# Reshaping a nanobody against a DUF1844 domain

The surface covered by this nanobody was largely helical. It belonged to a DUF1844 domain-containing protein from Alphaproteobacteria and combined exposed aromatic side chains with charged and polar ones. All structures and binding outcomes here were predicted by computation, and none was measured experimentally.

Target sequence: MSPDSSNEPVDVRLTADEALVLFDLLSRWTEGADVARPTPEMFETSAEPIALVGLLSQLQKQLVAPFERDFAEQVDRARARLMASYGEDFQLGA

Starting nanobody: QVQLVESGGGLVQAGGSLRLSCAASGRTFGKGYMGWFRQAPGKERDIVAAISFLDDVTYYADSVKGRFTISRDNAKNTVYLQMNSLKPEDTAVYYCNAFSPRSPYSPGGDSWGQGTQVTVSS

Computed backbone of the complex, before any changes:
């Protein structure tokens, strides 16, 4: 049986810096200990965090950096490069 | 906190196999991964293999790809490392850890366990 066409995969291209920063963010949000994460009120439905977990799963399958000794430093450098390009005071909706 | 106990090490001839076990007690929730690390004399502890709790995504160091397989049994809260085609270079104390990507070398419990010695003779 062919899958529903609405379920066909969509390819998304991220830069290496974007992928690292997103992976780090989503990993922190899905861990249960002492981590600030969006409250349920920030989402209109549970479909949104479900989609975010799907993105994390795809990033986990493609990235090897999370298992490298210097991963935290790689994330910090990726953050610095993005902020240098877009500004440290960048805010969604501003 | 989680307590992790490694077992299954031993002395084996090159080309042989061993299966390591990591029994977890306590909570492993709140960590994204479990994995195996090894430390040879005079070397730093290095990651060997890891498995994510999300979708069982696996990682292997280049030196062990194709020879080692990590797996887990959620019913027993246990992680395994099947080690095939062992080489003298695999000789080390093997440790298990539950960790987050930012800090894989920080023990998930209060400290690292005692580990399990694997010795591969030529």
């Amino acid at each position: 049986m062919s899958p529903d066409s609405s379920n066909e995969p969509v390819d998304v291209r991220l830069t290496a810096d974007e992928a690292l920063v997103l992976f780090d963010l989503l990993s922190r949000w899905t861990e249960g200990a002492d981590v600030a994460r969006p409250t349920p009120e920030m989402f209109e439905t549970s479909a949104e965090p479900i989609a975010l977990v799907g993105l994390l799963s795809q990033l986990q399958k493609q990235l090897v950096a999370p298992f490298e000794r210097d991963f935290a430093e790689q994330v910090d450098r990726a953050r610095a490069r993005l902020m240098a390009s877009y500004g440290e005071d960048f805010q969604l909706g501003a | 906190q989680v307590q992790l106990v490694e077992s299954g090490g031993g002395l084996v001839q090159a080309g042989g196999s061993l299966r390591l076990s990591c029994a977890a007690s306590g909570r492993t929730f709140g960590k994204g991964y479990m994995g195996w690390f090894r430390q040879a004399p005079g070397k730093e502890r290095d990651i060997v293999a890891a498995i994510s709790f999300l979708d069982d995504v696996t990682y292997y160091a280049d030196s062990v790809k194709g020879r080692f397989t990590i797996s887990r049994d959620n019913a027993k809260n246990t992680v395994y490392l099947q080690m095939n085609s062992l080489k003298p270079e695999d000789t080390a104390v093997y440790y298990c850890n539950a960790f987050s990507p930012r800090s894989p070398y920080s023990p998930g419990g209060d400290s690292w366990g005692q580990g399990t010695q694997v010795t591969v003779s030529s």

Residues are numbered sequentially along each chain, without an antibody numbering scheme. In the starting model, binder residues Y33, I47, A50, Y59 and F99 surrounded target F67. The binder's framework residues E44 and D46 formed salt bridges with target R69. CDR2 lay along the target helix bearing S57, Q60 and K61, while CDR3 reached target F23, D24, E31 and F71.

Each trial modified the current lead, meaning the best design up to that point, and was compared with it.

## Trial 1: R102→N

The predicted effect of R102→N in CDR3 was negative. The arginine had formed salt bridges with target D24 and D76 and rested against F71, A72 and V75, although it also lay near the like-charged R28 and R79. The variant could not be placed reliably, so the cause remained uncertain, but in this background asparagine apparently did not make up for those interactions.

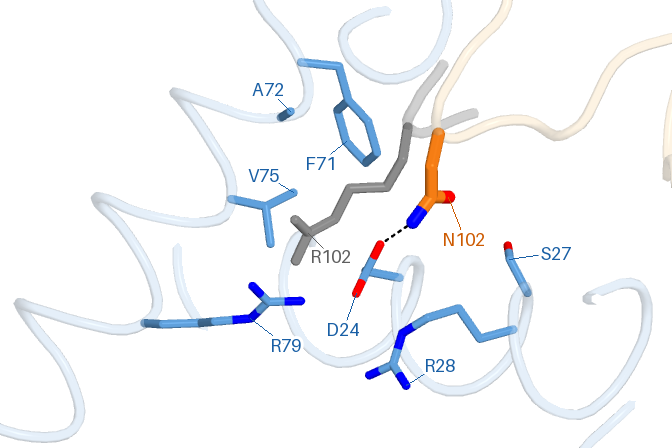
R102→N near target D24, R28 and F71, with the old side chain gray, the new one orange and target residues blue. Here and below, any dashes link polar atoms that lie close in one sampled model; the text goes by what most predictions agree on, which may be fewer bonds.

## Trial 2: Y33→R, L54→G and Y105→F

With Y33→R, L54→G and Y105→F, predicted affinity decreased sharply. Binder Y33 had touched target F67 and hydrogen-bonded to Q60, binder L54 had covered target V53, L56 and S57, and binder Y105 had leaned on target R69. Glycine removed a hydrophobic side chain and arginine brought charge to an aromatic patch. Either could have been costly, but no dependable pose emerged.

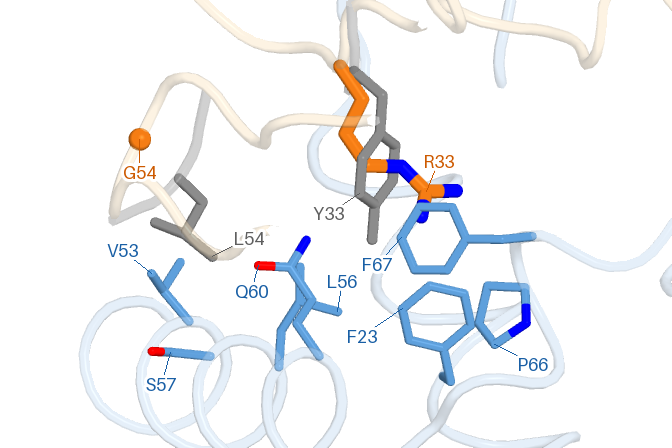
Y33→R and L54→G laid onto the earlier design's pose, near target V53, L56, Q60 and F67.

## Trial 3: P101→S

The modelled interface improved with P101→S in CDR3. Proline had touched target F23 and F71. Serine kept the F23 contact and hydrogen-bonded to target E31 through both backbone and side chain. Proline has neither a backbone NH nor a hydroxyl, so supplying donors to this carboxylate probably explained the gain. Elsewhere, binder S52 replaced Y33 as a hydrogen-bond partner of target Q60. This variant became the current lead.

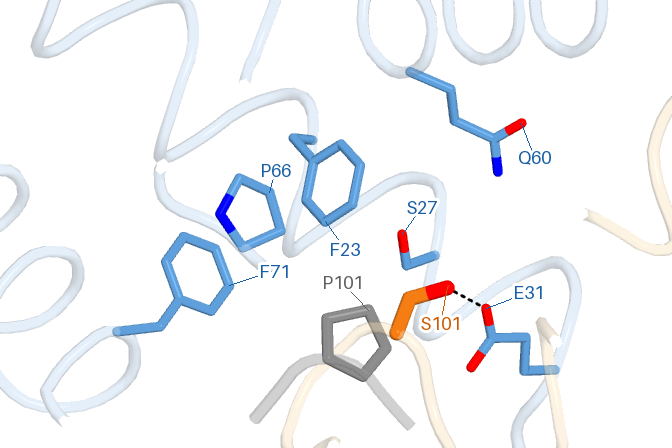
P101→S beside target F23, E31 and F71.

## Trial 4: Y59→M, S100→T and S101→M

Combining Y59→M, S100→T and S101→M had a strongly negative predicted effect. Binder Y59 had covered target V64 and F67, and both serines had hydrogen-bonded to target E31. Methionine could supply neither the ring at position 59 nor the hydroxyl at 101, though without a trustworthy pose the blame could not be apportioned.

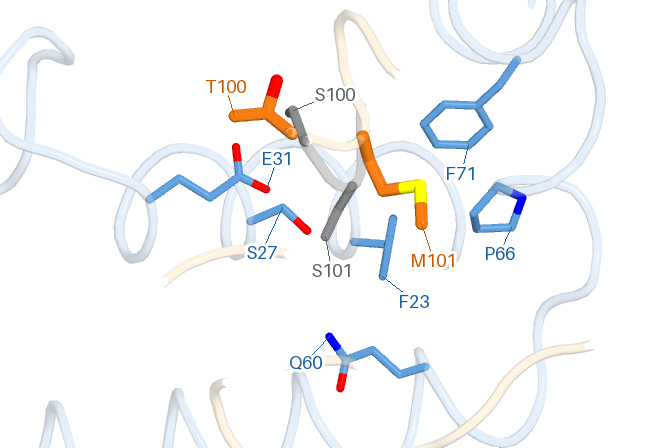
S101→M and S100→T near target F23, S27 and E31.

## Trial 5: Y33→W

Predicted affinity was essentially unchanged by Y33→W in CDR1. Tryptophan preserved the tyrosine's contact with target F67 and also reached Q60. The site seemed to accommodate a larger ring without rewarding it, and the current lead kept its tyrosine.

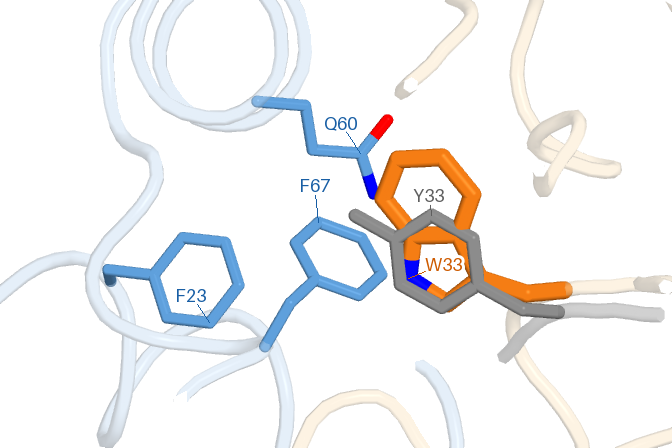
Y33→W beside target Q60 and F67.

## Trial 6: V57→L

The modelled interface deteriorated with V57→L in CDR2. Both side chains lay against target Q60 and K61, so the contacts did not explain the loss. The longer leucine may have fitted this polar surface less comfortably.

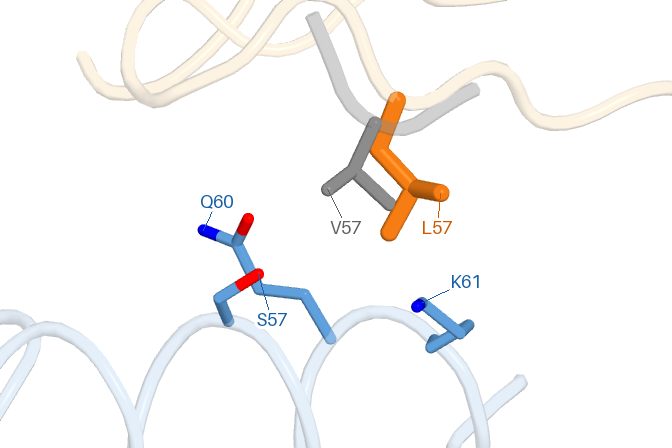
V57→L beside target Q60 and K61.

## Trial 7: G30→N, G32→N and Y105→T

Predicted affinity decreased greatly after G30→N, G32→N and Y105→T. In CDR1, G30 had shared a backbone hydrogen bond with target E31, which binder G32 only grazed. Replacing both glycines may have constrained the loop, while threonine removed the ring that had met target R69. The variant's position was too uncertain to test either idea.

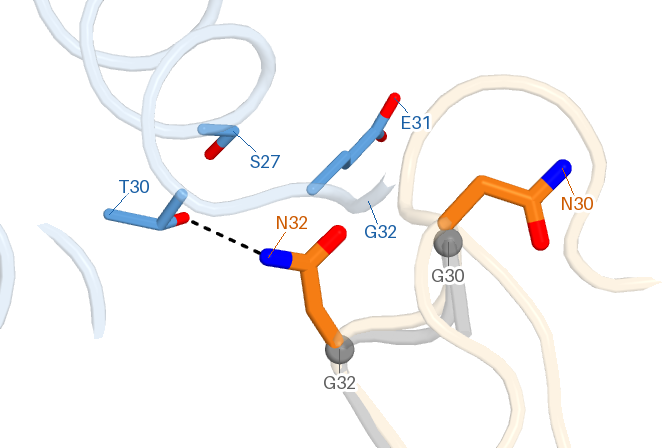
Binder G30→N and G32→N near target T30, E31 and G32.

## Trial 8: F99→Y, S101→P and R102→T

The CDR3 substitutions F99→Y, S101→P and R102→T made the modelled interface deteriorate markedly, leaving no reliable pose. Restoring proline removed the donors that S101 had offered target E31, reversing the gain of trial 3. Threonine could not keep the salt bridge to target D24, and tyrosine added a hydroxyl to a ring that had met target F67. Their separate costs were unknown.

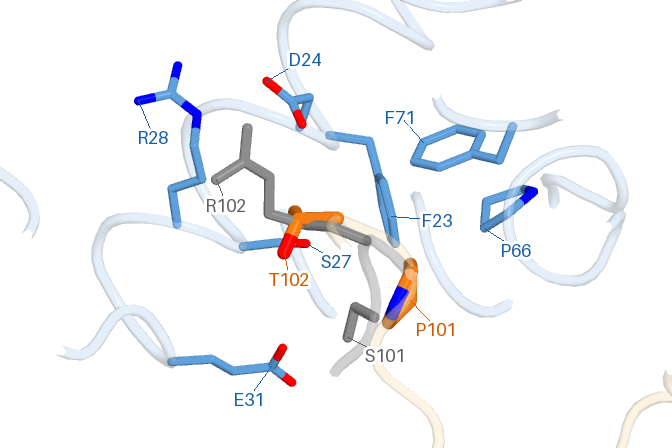
R102→T and S101→P near target F23, D24, R28 and E31.

## Trial 9: F29→S, D55→N and S100→N

Together, F29→S, D55→N and S100→N had a positive predicted effect. Binder F29 had scarcely reached target E31, whereas serine hydrogen-bonded to the backbone of target A33. Binder D55 had only brushed target S57, whereas asparagine hydrogen-bonded to Q60. Against these gains, position 100 lost its bond to target E31, and binder L54 shifted from target L56, S57 and Q60 toward T30.

Turning marginal contacts into hydrogen bonds plausibly outweighed the losses, although no substitution was tested alone. All three entered the current lead.

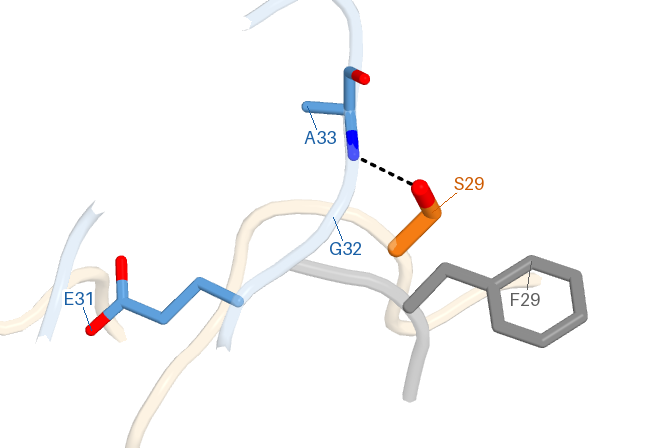
F29→S beside target E31, G32 and A33.

## Trial 10: S29→G, Y59→M, F99→V and Y105→F

The predicted effect of S29→G, Y59→M, F99→V and Y105→F was strongly negative. Binder positions 29 and 105 lost their hydroxyls, having contacted target A33 and R69 respectively. Binder Y59 and F99 both lost the rings that had flanked target F67. Stripping that aromatic cluster was a plausible cause, but no credible complex was available to confirm it.

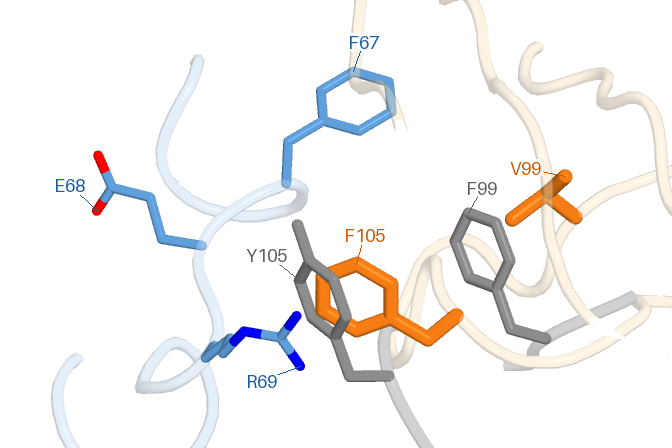
Y105→F and F99→V near target F67, E68 and R69.

## Trial 11: G30→A

Predicted affinity decreased with G30→A in CDR1. The backbone hydrogen bond at this position moved from target E31 to target G32, and binder P104 lost contact with target F67, although binder N100 settled against E31. The added methyl group may have nudged the loops into a poorer arrangement in this background.

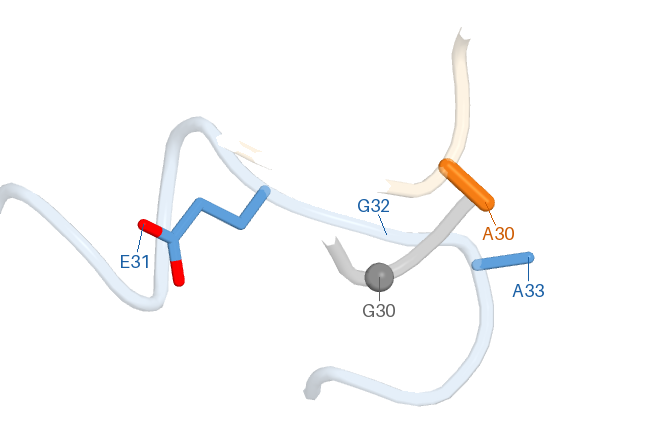
G30→A beside target E31, G32 and A33.

## Trial 12: G30→A, N55→H and Y59→V

When G30→A was joined by N55→H and Y59→V, the modelled interface deteriorated severely. Alanine made no backbone bond to target E31, and histidine bonded to target S57 instead of Q60. Valine still touched target F67, but with less surface to offer than tyrosine, and binder P104 again left F67. Since G30→A alone had cost less, the CDR2 substitutions probably added to the damage.

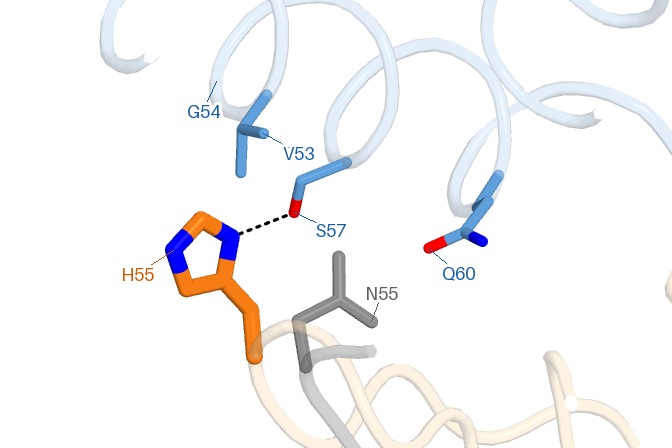
N55→H near target V53, S57 and Q60.

## Trial 13: S29→G, Y33→M, F99→I and S101→T

A large decrease in predicted affinity followed S29→G, Y33→M, F99→I and S101→T. Glycine lost the bond to target A33. Methionine stayed against target F67, but isoleucine found no stable partner. Threonine, despite its hydroxyl, lay against target S27 and gave up serine's interactions with F23 and E31. New contacts with target F67 from binder A50 and Y105 evidently did not offset these scattered losses.

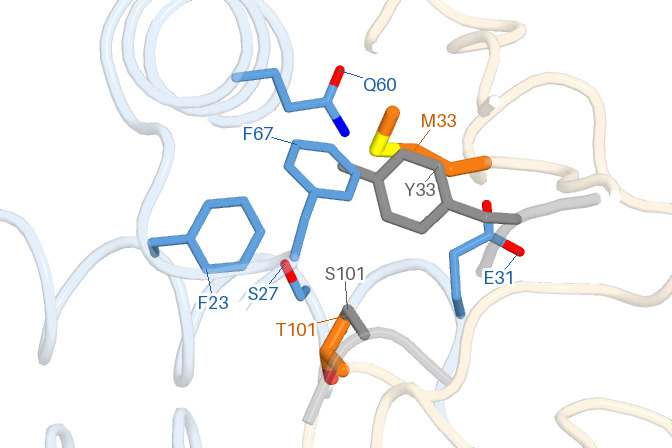
S101→T and Y33→M near target F23, S27, E31 and F67.

## Trial 14: Y33→H, V57→T, R102→N and G109→A

Predicted affinity increased with Y33→H, V57→T, R102→N and G109→A. Histidine kept a ring against target F67, threonine retained contact with target K61 but not Q60, and alanine, like the glycine before it, made no lasting contact. N102 replaced the salt bridge to target D24 with a hydrogen bond and nestled against S27 and F71, leaving no positive charge here to face R28 and R79. Binder L54 returned to target L56 and S57, binder N55 switched from target Q60 to the S57 backbone, and binder G30 lost its bond to target E31.

R102→N had been unfavorable alone in trial 1, so its value may have depended on the surrounding residues, or the other substitutions may have supplied the gain. All four were carried into the current lead.

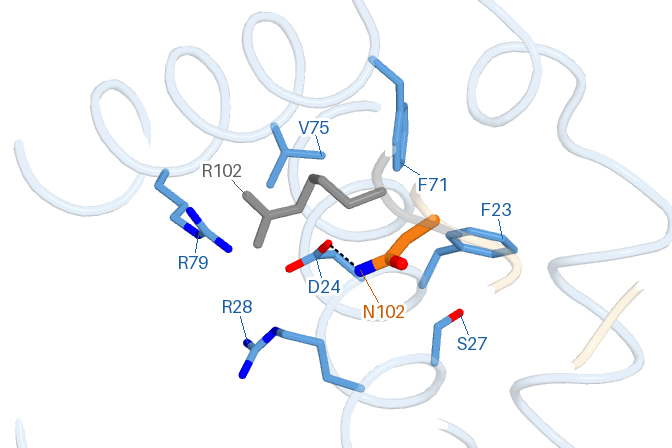
R102→N among target D24, S27, R28, F71 and R79.

## Trial 15: G30→E

The predicted effect of G30→E was neutral. Both glycine and glutamate merely skimmed target E31. With its backbone bond already gone, this CDR1 position may have become more tolerant than in trial 11. The current lead retained glycine.

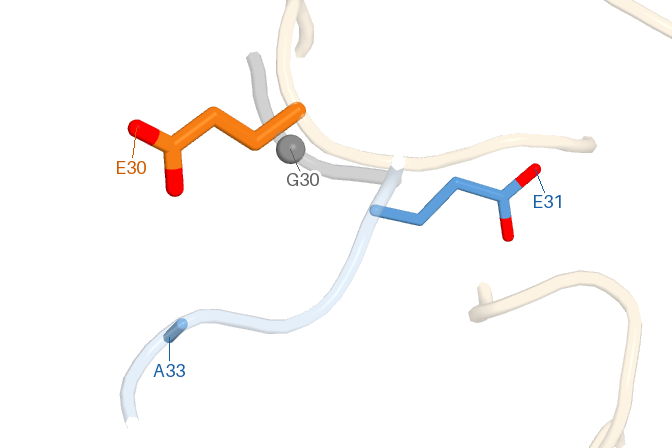
G30→E near target E31 and A33.

## Trial 16: Y105→K

The single CDR3 substitution Y105→K had a strongly negative predicted effect. Lysine still touched target R69, but placed a positive charge where a neutral ring had lain. Binder E44 lost its close packing with R69, binder R45 lost its backbone bond to it, and binder Y59 left target V64. Repulsion and loss of the ring probably unsettled this whole region.

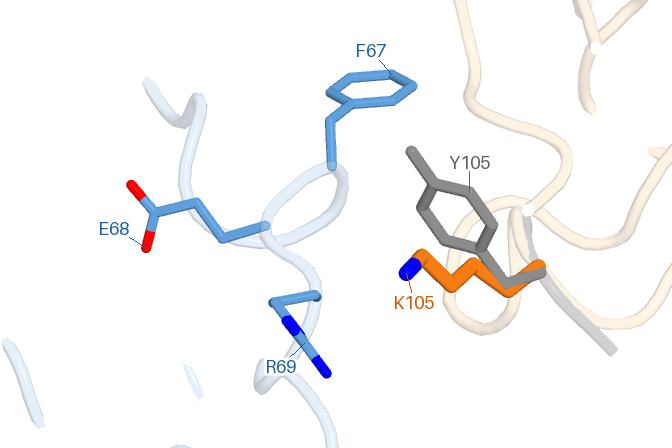
Y105→K beside target F67, E68 and R69.

## Trial 17: F99→S, S101→A and Y105→R

The modelled interface deteriorated drastically with F99→S, S101→A and Y105→R, and no convincing pose was found. These substitutions removed a ring from beside target F67, deleted a hydroxyl bonded to target E31, and put positive charge at the position that had met target R69. Each resembled an earlier unfavorable change, but their contributions could not be separated.

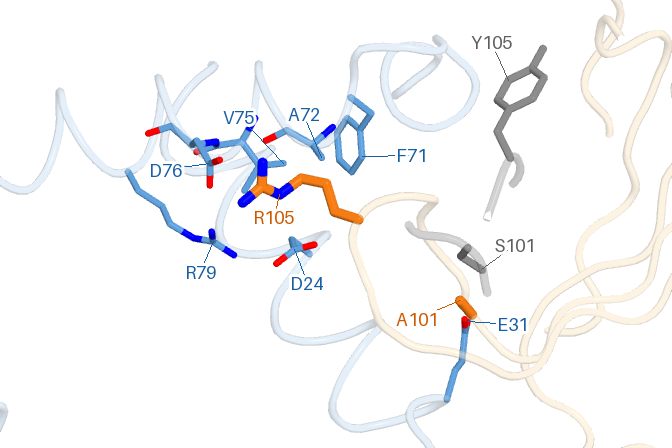
Y105→R and S101→A laid onto the earlier design's pose, with target D24, E31, F71 and D76.

## The resulting design

The best design overall came from trial 14 and carried F29→S, Y33→H, D55→N, V57→T, S100→N, P101→S, R102→N and G109→A. Its predicted affinity was far higher than that of the starting nanobody, and its interface was modelled with confidence.

Final nanobody: QVQLVESGGGLVQAGGSLRLSCAASGRTSGKGHMGWFRQAPGKERDIVAAISFLNDTTYYADSVKGRFTISRDNAKNTVYLQMNSLKPEDTAVYYCNAFNSNSPYSPGADSWGQGTQVTVSS

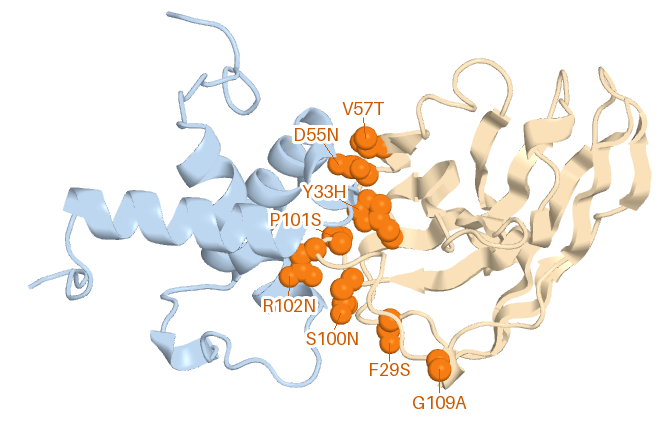
The final complex, with the target pale blue, the binder pale orange and side chains that differ from the start as orange spheres.

## What the predictions favored

Target F67 was the hub, enclosed by binder H33, I47, A50, Y59, F99, P104 and Y105's neighboring framework surface. The predictions favored rings at binder positions 33, 59 and 99, with some latitude in ring type at 33. Every variant that replaced one with a nonaromatic side chain fared much worse, though always alongside other substitutions.

Target R69 was held by the binder's acidic E44 and D46, the R45 backbone and the neutral ring of Y105. Positive charge at 105 was the clearest thing to avoid. Target E31 favored serine at binder position 101, a small residue donating hydrogen bonds from both backbone and side chain. Near target D24, binder position 102 could hold arginine or asparagine, depending on context.

Along the target helix from V53 to K61, the favored arrangement was a hydrophobic leucine at binder position 54, compact hydrogen-bonding residues at 52 and 55, and valine or threonine rather than leucine at 57. Glycine remained the safest choice at binder position 30. Overall, the predictions favored preserving the rings around target F67 and R69 while fitting small, neutral polar side chains to the surrounding surface.